The target, a type II toxin-antitoxin system RelE/ParE family toxin from Gammaproteobacteria: MRKFAFVSTAAEREYKDLPQDVQDDFGKDLRRIQYGQDPVRPIKSLTDSVGAGAIELIINGSPAFRCVYVAKYADMVVVLHSFVKTTNRSDRHAMQVAEDRLKELKLELRKMGYRV

The starting design, an 83-residue helical minibinder: MSEEEEEELEKMQDELLEMLVKNIDLSEPLSSFMLNLLFGMFGEFDSLEKKIKKKIKKNPEDKEKYQYIAKDVKEAAEEREKQ

This is the structural model for those sequences.
């Protein structure tokens, strides 16, 4: 089983601001991923926009919800960014937030002795 | 949580603390990420403190490092309560 973390207090606050049923649904998939299982929600690889190993969990609807995580580093599942997708707006800002936080995560893991 | 899941969680908690003690720099506070990892693995400061006391008893040579971790986490827990 992989360890679980939010990359920062800000990432945790974003996730906990989601509606409770959304937190529960993403949480079940994050736990499956901790056990090496596939999520049941739709996913999107974010390699090009965020970085290697970045994946987006998707809950469709009006509004829709997103949870960006990585699971390839240091035997951990790490949530980088969670957000509400209200309309057909571009995710460019959210991808930039997640990319910056992935860079921060890698720096922190190197301090802990991981080769990332 | 099943008995097997509790045992695996306890093992991961032990491994995390041992890794931190091995790599800790006492001249700097724990990072926001490290504090979030500790809160995620232990939930509350009281749970962490109990585990740290056991680790100190088994590893008295690392007492200063374990106490450093407990101090930073306690301060962070108090700061989270102010919100």
């Amino acid at each position: 089983m992989r360890k679980f973390a939010f990359v920062s207090t800000a990432a945790e606050r974003e996730y906990k601001d989601l509606p409770q049923d959304v937190q529960d649904d993403f949480g079940k998939d994050l736990r499956r991923i901790q056990y090496g299982q596939d999520p049941v929600r739709p996913i999107k690889s974010l390699t090009d926009s965020v970085g290697a190993g970045a994946i987006e969990l998707i809950i469709n609807g009006s509004p829709a919800f997103r949870c960006v995580y990585v699971a390839k580093y240091a035997d951990m599942v790490v949530v980088l960014h969670s957000f509400v997708k209200t309309t057909n707006r571009s995710d460019r800002h959210a991808m930039q937030v997640a990319e910056d936080r992935l860079k921060e995560l890698k720096l922190e893991l190197r301090k802990m002795g991981y080769r990332v | 949580m099943s008995e097997e899941e509790e045992e695996e969680l306890e093992k991961m908690q032990d491994e995390l603390l041992e890794m931190l003690v091995k790599n800790i720099d006492l001249s700097e506070p724990l990072s926001s990420f490290m504090l979030n990892l500790l809160f995620g693995m232990f939930g509350e400061f009281d749970s962490l403190e109990k585990k740290i006391k056991k680790k100190i008893k088994k590893n008295p040579e690392d007492k200063e490092k374990y106490q450093y971790i407990a101090k930073d986490v306690k301060e962070a827990a108090e700061e989270r309560e102010k919100q």

The site joins the toxin's N-terminal strand (Lys3 to Val7), strand residues Met76 and Val78, and a C-terminal helix bearing Leu105, Glu108, Leu109 and Met112. The binder's helix 2 lays Phe33 and Leu37 on this largely hydrophobic surface, while its helix 1 reaches from target Met1 to Met112. All structures and binding effects here, however reasonable they look, are computed rather than measured. Each mutant is made from, and compared with, the best design so far, called the template. Substitutions are always in the binder.

Problem 1. What does Met12Tyr, in helix 1, do?

Solution. It is predicted to weaken binding. The flexible methionine rests against target Met1 and Lys3, whereas the tyrosine mutant cannot be placed reliably on the toxin. A rigid aromatic ring may be awkward to accommodate here. The starting design remains the template.

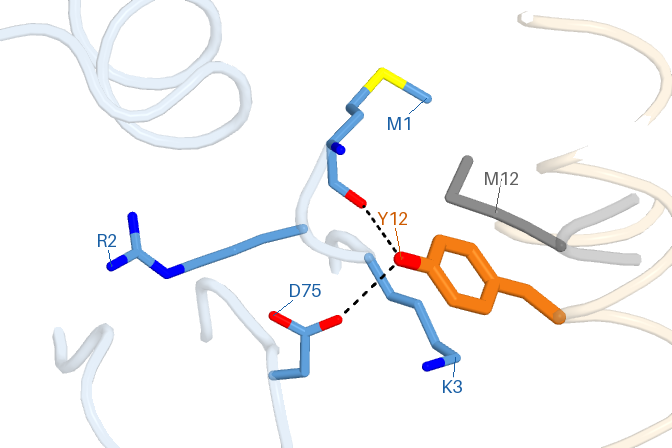
Met12Tyr with target Met1, Arg2, Lys3 and Asp75, the old side chain in gray, the new in orange and the target's residues in blue. In every panel, a dashed line is a polar contact in that particular model; the text counts only contacts that most of the models share.

Problem 2. How do Glu8Ile and Leu16Ser in helix 1 fare together with Arg80Met in helix 4?

Solution. The combination is expected to hurt. In the template, Glu8 hydrogen-bonds to the backbone of target Met1, Leu16 grazes target Lys3, and Arg80 forms a salt bridge with target Glu12, though near the like charge of Lys16. The mutant has no dependable modelled arrangement. Isoleucine and methionine cannot reproduce those polar bonds, but no single substitution can be blamed.

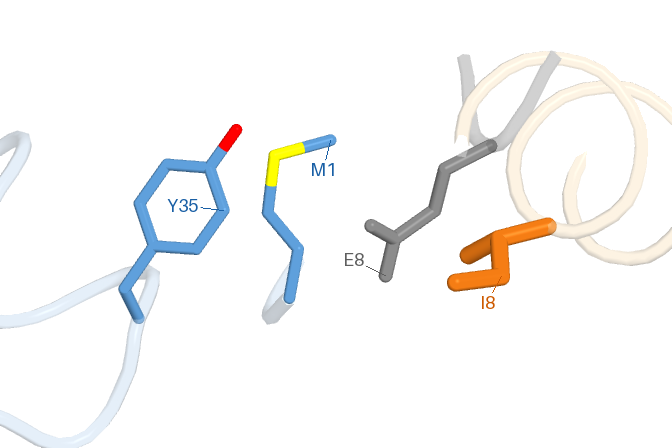
Glu8Ile with target Met1 and Tyr35.

Problem 3. What follows from Ser31Asn, in the loop before helix 2?

Solution. This mutant is far less likely to bind, by the model. Ser31 hydrogen-bonds to target Glu108, and with asparagine no convincing complex emerges. An amide can also donate a hydrogen bond, so the serine's size and geometry may matter more than polarity alone.

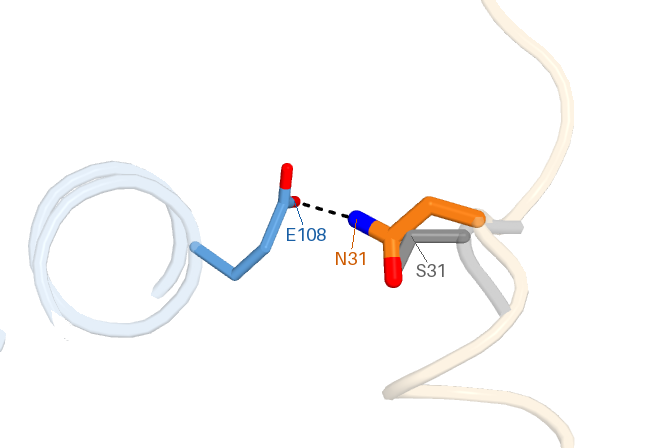
Ser31Asn with target Glu108.

Problem 4. What happens when Met12Ala is combined with Phe33Met and Asn36Ser in helix 2?

Solution. The set is predicted to be damaging. Phe33 nestles among target Val7, Val78, Leu105, Glu108, Leu109 and Met112; methionine gains Glu104 but loses Val78, Leu109 and Met112. Asn36 touches target Ser8 and hydrogen-bonds to Thr9, while serine only skims that stretch. Position 12 leaves target Met1 and Lys3 for Asp75.

The whole binder shifts. Its Leu9 meets target Lys3 and its Leu16 meets Met112 and Tyr114, but its Glu5 and Glu8 lose their hydrogen bonds to target Tyr35 and Met1. Poorer filling of the hydrophobic patch is one possible cause, though the substitutions cannot be separated.

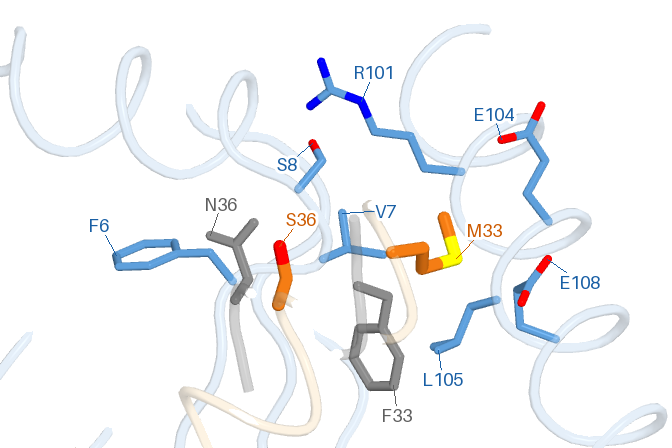
Phe33Met and Asn36Ser with target Phe6, Val7, Ser8, Arg101, Glu104, Leu105 and Glu108.

Problem 5. How does Phe33Trp fare alone?

Solution. Binding is predicted to weaken greatly. Where phenylalanine sits between the target's strands and helix, tryptophan leaves the binder's placement uncertain. It is still aromatic, but its larger ring system probably exceeds the available room.

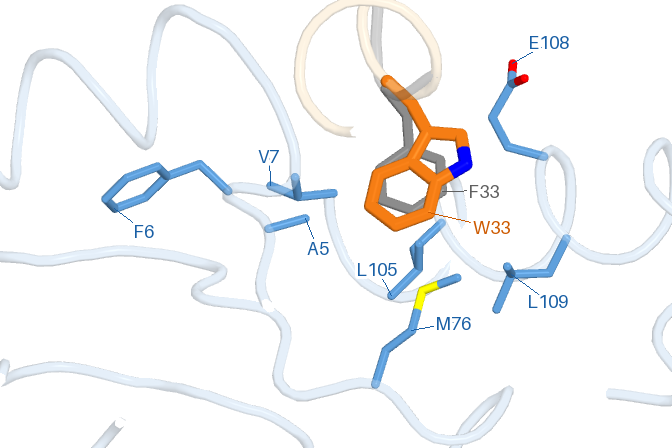
Phe33Trp with target Ala5, Phe6, Val7, Met76, Leu105, Glu108 and Leu109.

Problem 6. What is the effect of Leu16Phe, in helix 1?

Solution. It is predicted to be harmful. Leucine hardly reaches target Lys3, and phenylalanine lies against both Lys3 and Met112. Elsewhere, however, binder Phe33 trades target Met112 for Met76, binder Met12 loses target Met1, and binder Asn36 loses its hydrogen bond to Thr9. The added bulk may gain local contact at the expense of overall fit.

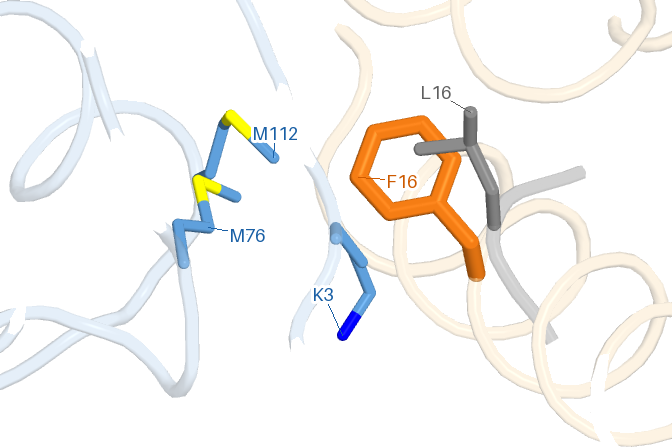
Leu16Phe with target Lys3, Met76 and Met112.

Problem 7. What do Phe33Trp, Met34Thr and Leu37Tyr, all in helix 2, do together?

Solution. They are expected to hurt. Besides the patch around Phe33, they alter Met34's contact with target Met112 and Leu37's with target Ala5 and Met76, and the model cannot settle on a complex. Bigger rings and new hydroxyls plausibly suit this nonpolar surface poorly. The penalty is milder than for Phe33Trp alone, which the contacts do not explain.

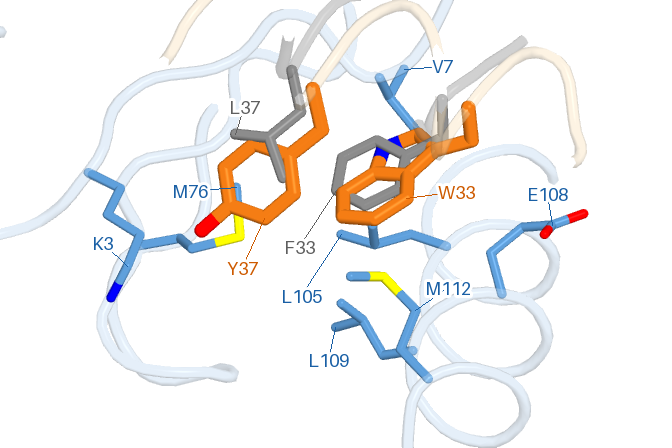
Phe33Trp and Leu37Tyr with target Lys3, Val7, Met76, Leu105, Glu108, Leu109 and Met112.

Problem 8. What about Phe33Leu?

Solution. By the model, the mutant is less likely to bind. Leucine remains hydrophobic, but no trustworthy arrangement replaces the ring's contacts, which run from target Val7 to Met112. With both smaller and larger side chains faring worse, the patch appears to prefer phenylalanine's size and flat shape.

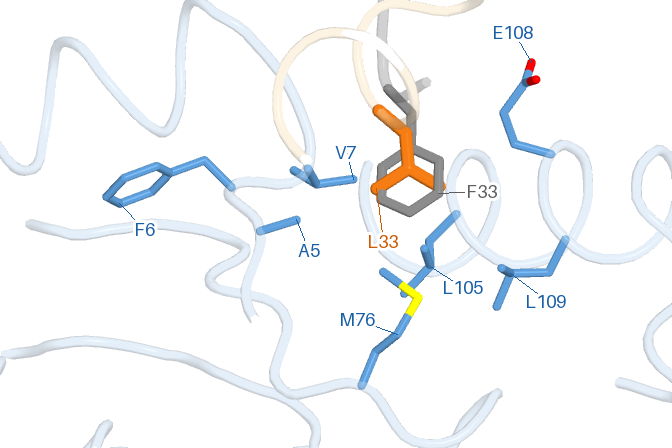
Phe33Leu with target Ala5, Phe6, Val7, Met76, Leu105, Glu108 and Leu109.

Problem 9. What does Met19Arg, in helix 1, do?

Solution. It is predicted to strengthen binding greatly, and this mutant becomes the template. Methionine simply leans on target Met112. Arginine keeps that contact, hydrogen-bonds to the Met112 backbone, and both touches and hydrogen-bonds to target Tyr114. Its long hydrocarbon stem and hydrogen-donating tip seem well matched to the end of a helix, where backbone carbonyls are often free. Binder Leu37 also gains target Met112 as Phe33 loses it, and binder Asn36 gives up its bond to Thr9. Leu16Phe shares those losses, so they alone evidently do not decide an outcome.

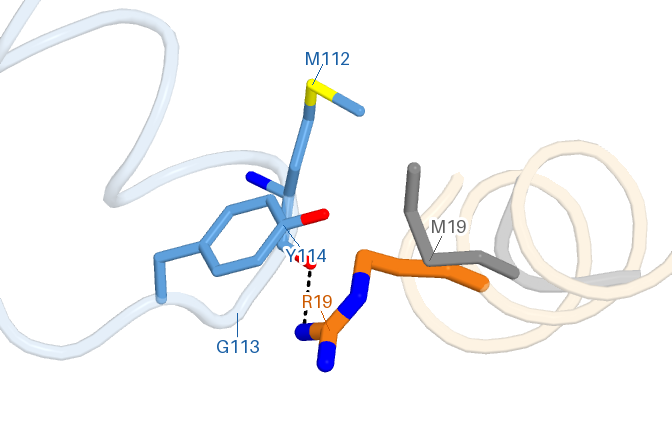
Met19Arg with target Met112, Gly113 and Tyr114.

Problem 10. How does Arg19Ala compare with the new template?

Solution. It is predicted to be very damaging. Alanine only brushes target Met112, with neither the backbone hydrogen bond nor any hold on Tyr114. Although alanine favors helices, a methyl group apparently lacks the reach needed here.

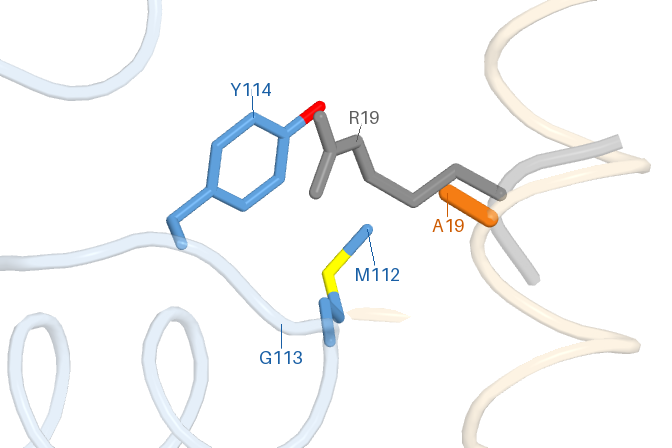
Arg19Ala with target Met112, Gly113 and Tyr114.

Problem 11. And Arg19Ser?

Solution. This is expected to hurt badly too. Serine scarcely meets target Met112 and makes none of arginine's hydrogen bonds, suggesting that a polar group is useful only if it extends to its partner. Arg19 stays.

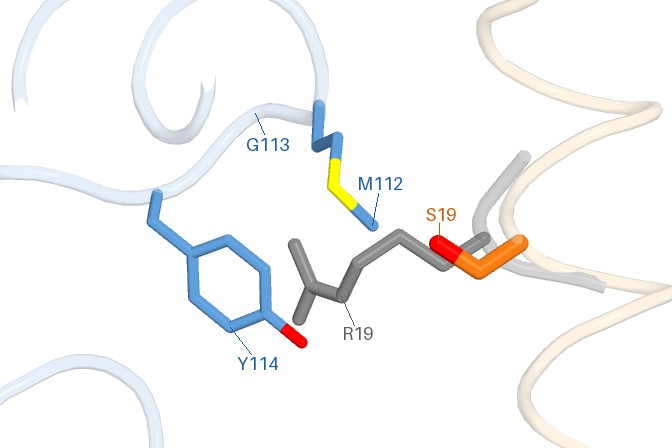
Arg19Ser with target Met112, Gly113 and Tyr114.

Problem 12. What comes of Leu20Pro, in helix 1?

Solution. Much weaker binding is predicted. Leu20 sits against target Met112, and the proline mutant has no reliable placement. Proline lacks the backbone NH that a helix uses for hydrogen bonding, so it probably distorts the segment carrying Arg19 as well as removing the leucine's contact.

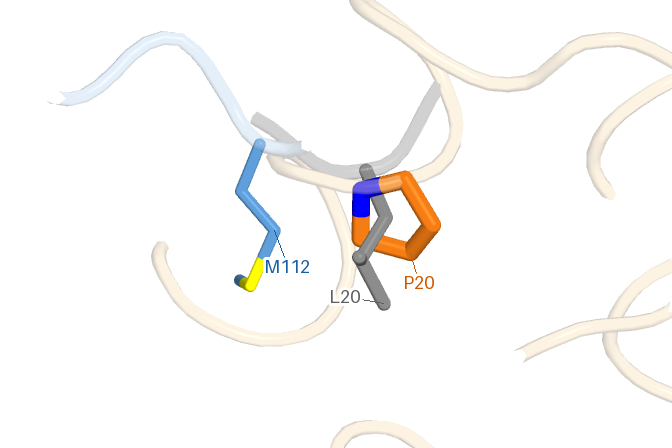
Leu20Pro, laid onto the template's pose, with target Met112.

Problem 13. What is the effect of Met12Gln?

Solution. It is predicted to be tolerated, with essentially no change, and is not carried forward. Glutamine keeps the contact with target Lys3 and replaces methionine's packing against Met1 with a hydrogen bond to its backbone. Binder Glu8 meanwhile loses its own bond and contact to Met1, so gain and loss may cancel.

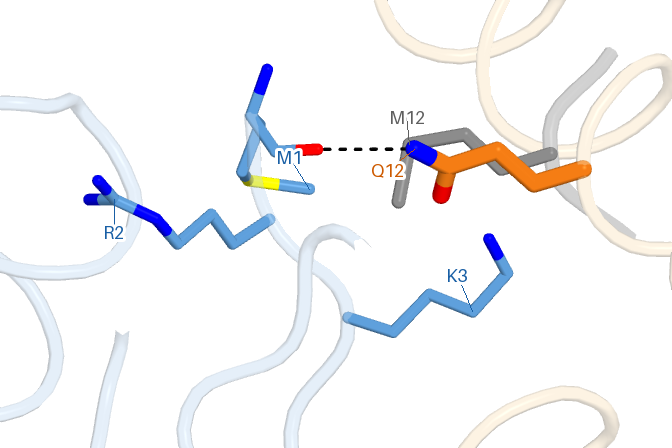
Met12Gln with target Met1, Arg2 and Lys3.

Problem 14. How does Ser31Ala, in the loop, fare?

Solution. The model finds this mutant far less likely to bind. Alanine removes just the hydroxyl that bonds to target Glu108, yet the complex can no longer be modelled with confidence. Together with Ser31Asn, this suggests that the position needs a short hydrogen-bond donor. The serine may also help cap the start of helix 2.

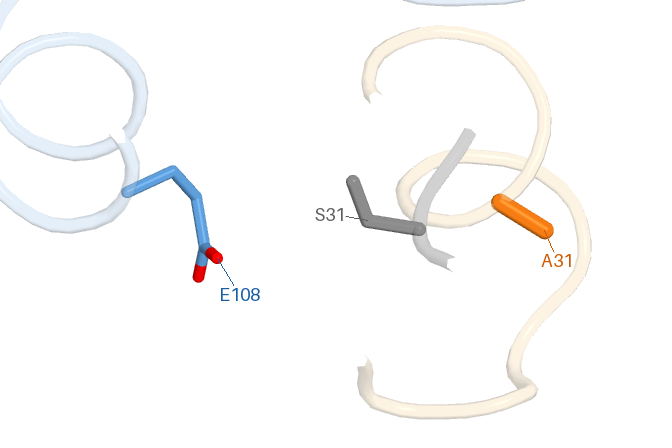
Ser31Ala with target Glu108.

Problem 15. What follows from Gly40Ser, in helix 2?

Solution. It is predicted to be advantageous, and joins Arg19 in the template. Glycine makes only glancing contact with target Phe4, whereas serine hydrogen-bonds to that residue's backbone. A small hydroxyl seems able to reach the strand without crowding it.

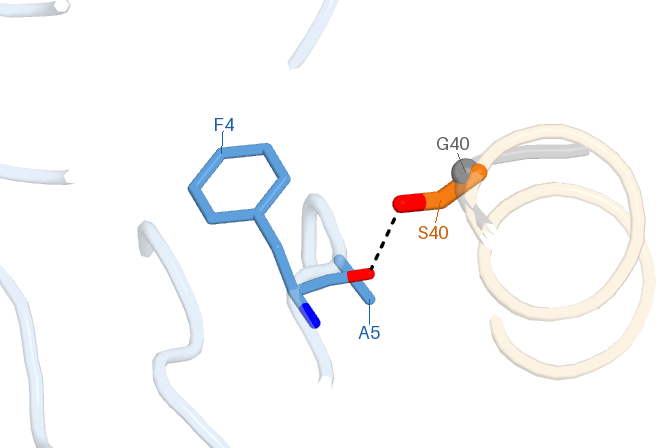
Gly40Ser with target Phe4 and Ala5.

Problem 16. What happens when Met12Leu in helix 1 accompanies Ser32Glu and Asn36Ser in helix 2?

Solution. The combination is expected to help, and becomes the template. Leu12 preserves methionine's contacts with target Met1 and Lys3. Glu32 keeps serine's contact with target Ser8 and its bond to the Thr9 backbone, exchanging a hydrogen bond to the Thr9 side chain for packing. Asn36, by now simply resting against target Phe6, gives way to a serine that hydrogen-bonds to the Phe6 backbone. Binder Phe33 also regains target Met112, and binder Ser40 settles against Phe4.

Helix 2 may fit the strand more closely, but no substitution can be credited alone. Asn36Ser makes no such bond in the shifted complex of Problem 4, so its role seems to depend on context.

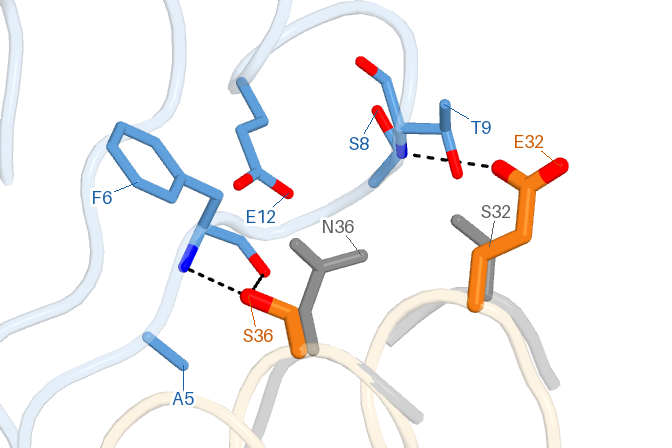
Ser32Glu and Asn36Ser with target Ala5, Phe6, Ser8, Thr9 and Glu12.

The best design overall carries Met12Leu, Met19Arg, Ser32Glu, Asn36Ser and Gly40Ser. It is predicted to bind far better than the starting design, and its interface is modelled with confidence.

Its sequence: MSEEEEEELEKLQDELLERLVKNIDLSEPLSEFMLSLLFSMFGEFDSLEKKIKKKIKKNPEDKEKYQYIAKDVKEAAEEREKQ

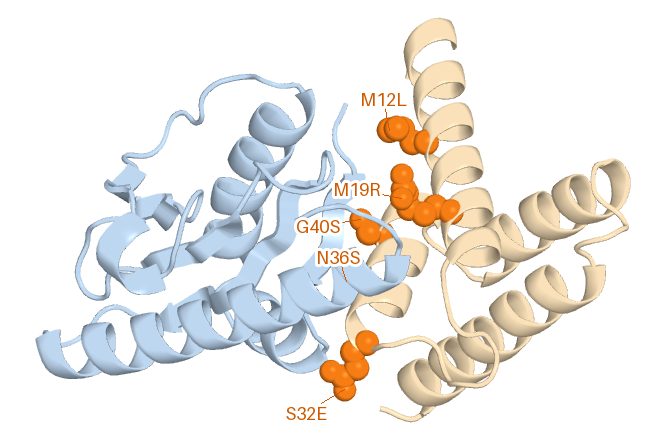
The whole final complex, with the target pale blue, the binder pale orange and side chains that differ from the start as orange spheres.

Against this target, the predictions favor a closely fitted hydrophobic center bordered by hydrogen bonds. The center is phenylalanine at binder position 33, lodged between the toxin's strands and C-terminal helix, with nonpolar Leu20, Met34 and Leu37 gathered around target Met112. At the border, they favor a long donor, arginine, at 19 to reach the target's Met112 backbone and Tyr114, and a short one, serine, at 31 for target Glu108.

Along the toxin's N-terminal strand, the predictions favor small hydroxyls that bond to backbone: serine at 40 for target Phe4 and, at least alongside Leu12 and Glu32, serine at 36 for target Phe6. Position 12 is more forgiving, accepting methionine, glutamine or, in that combination, leucine. Binder Glu8 and Arg80 retain polar links at the edges, though their individual worth is untested.

The predictions disfavor tyrosine at 12, phenylalanine at 16, larger or smaller replacements for Phe33, short side chains at 19, alanine or asparagine at 31, and proline within helix 1 at position 20.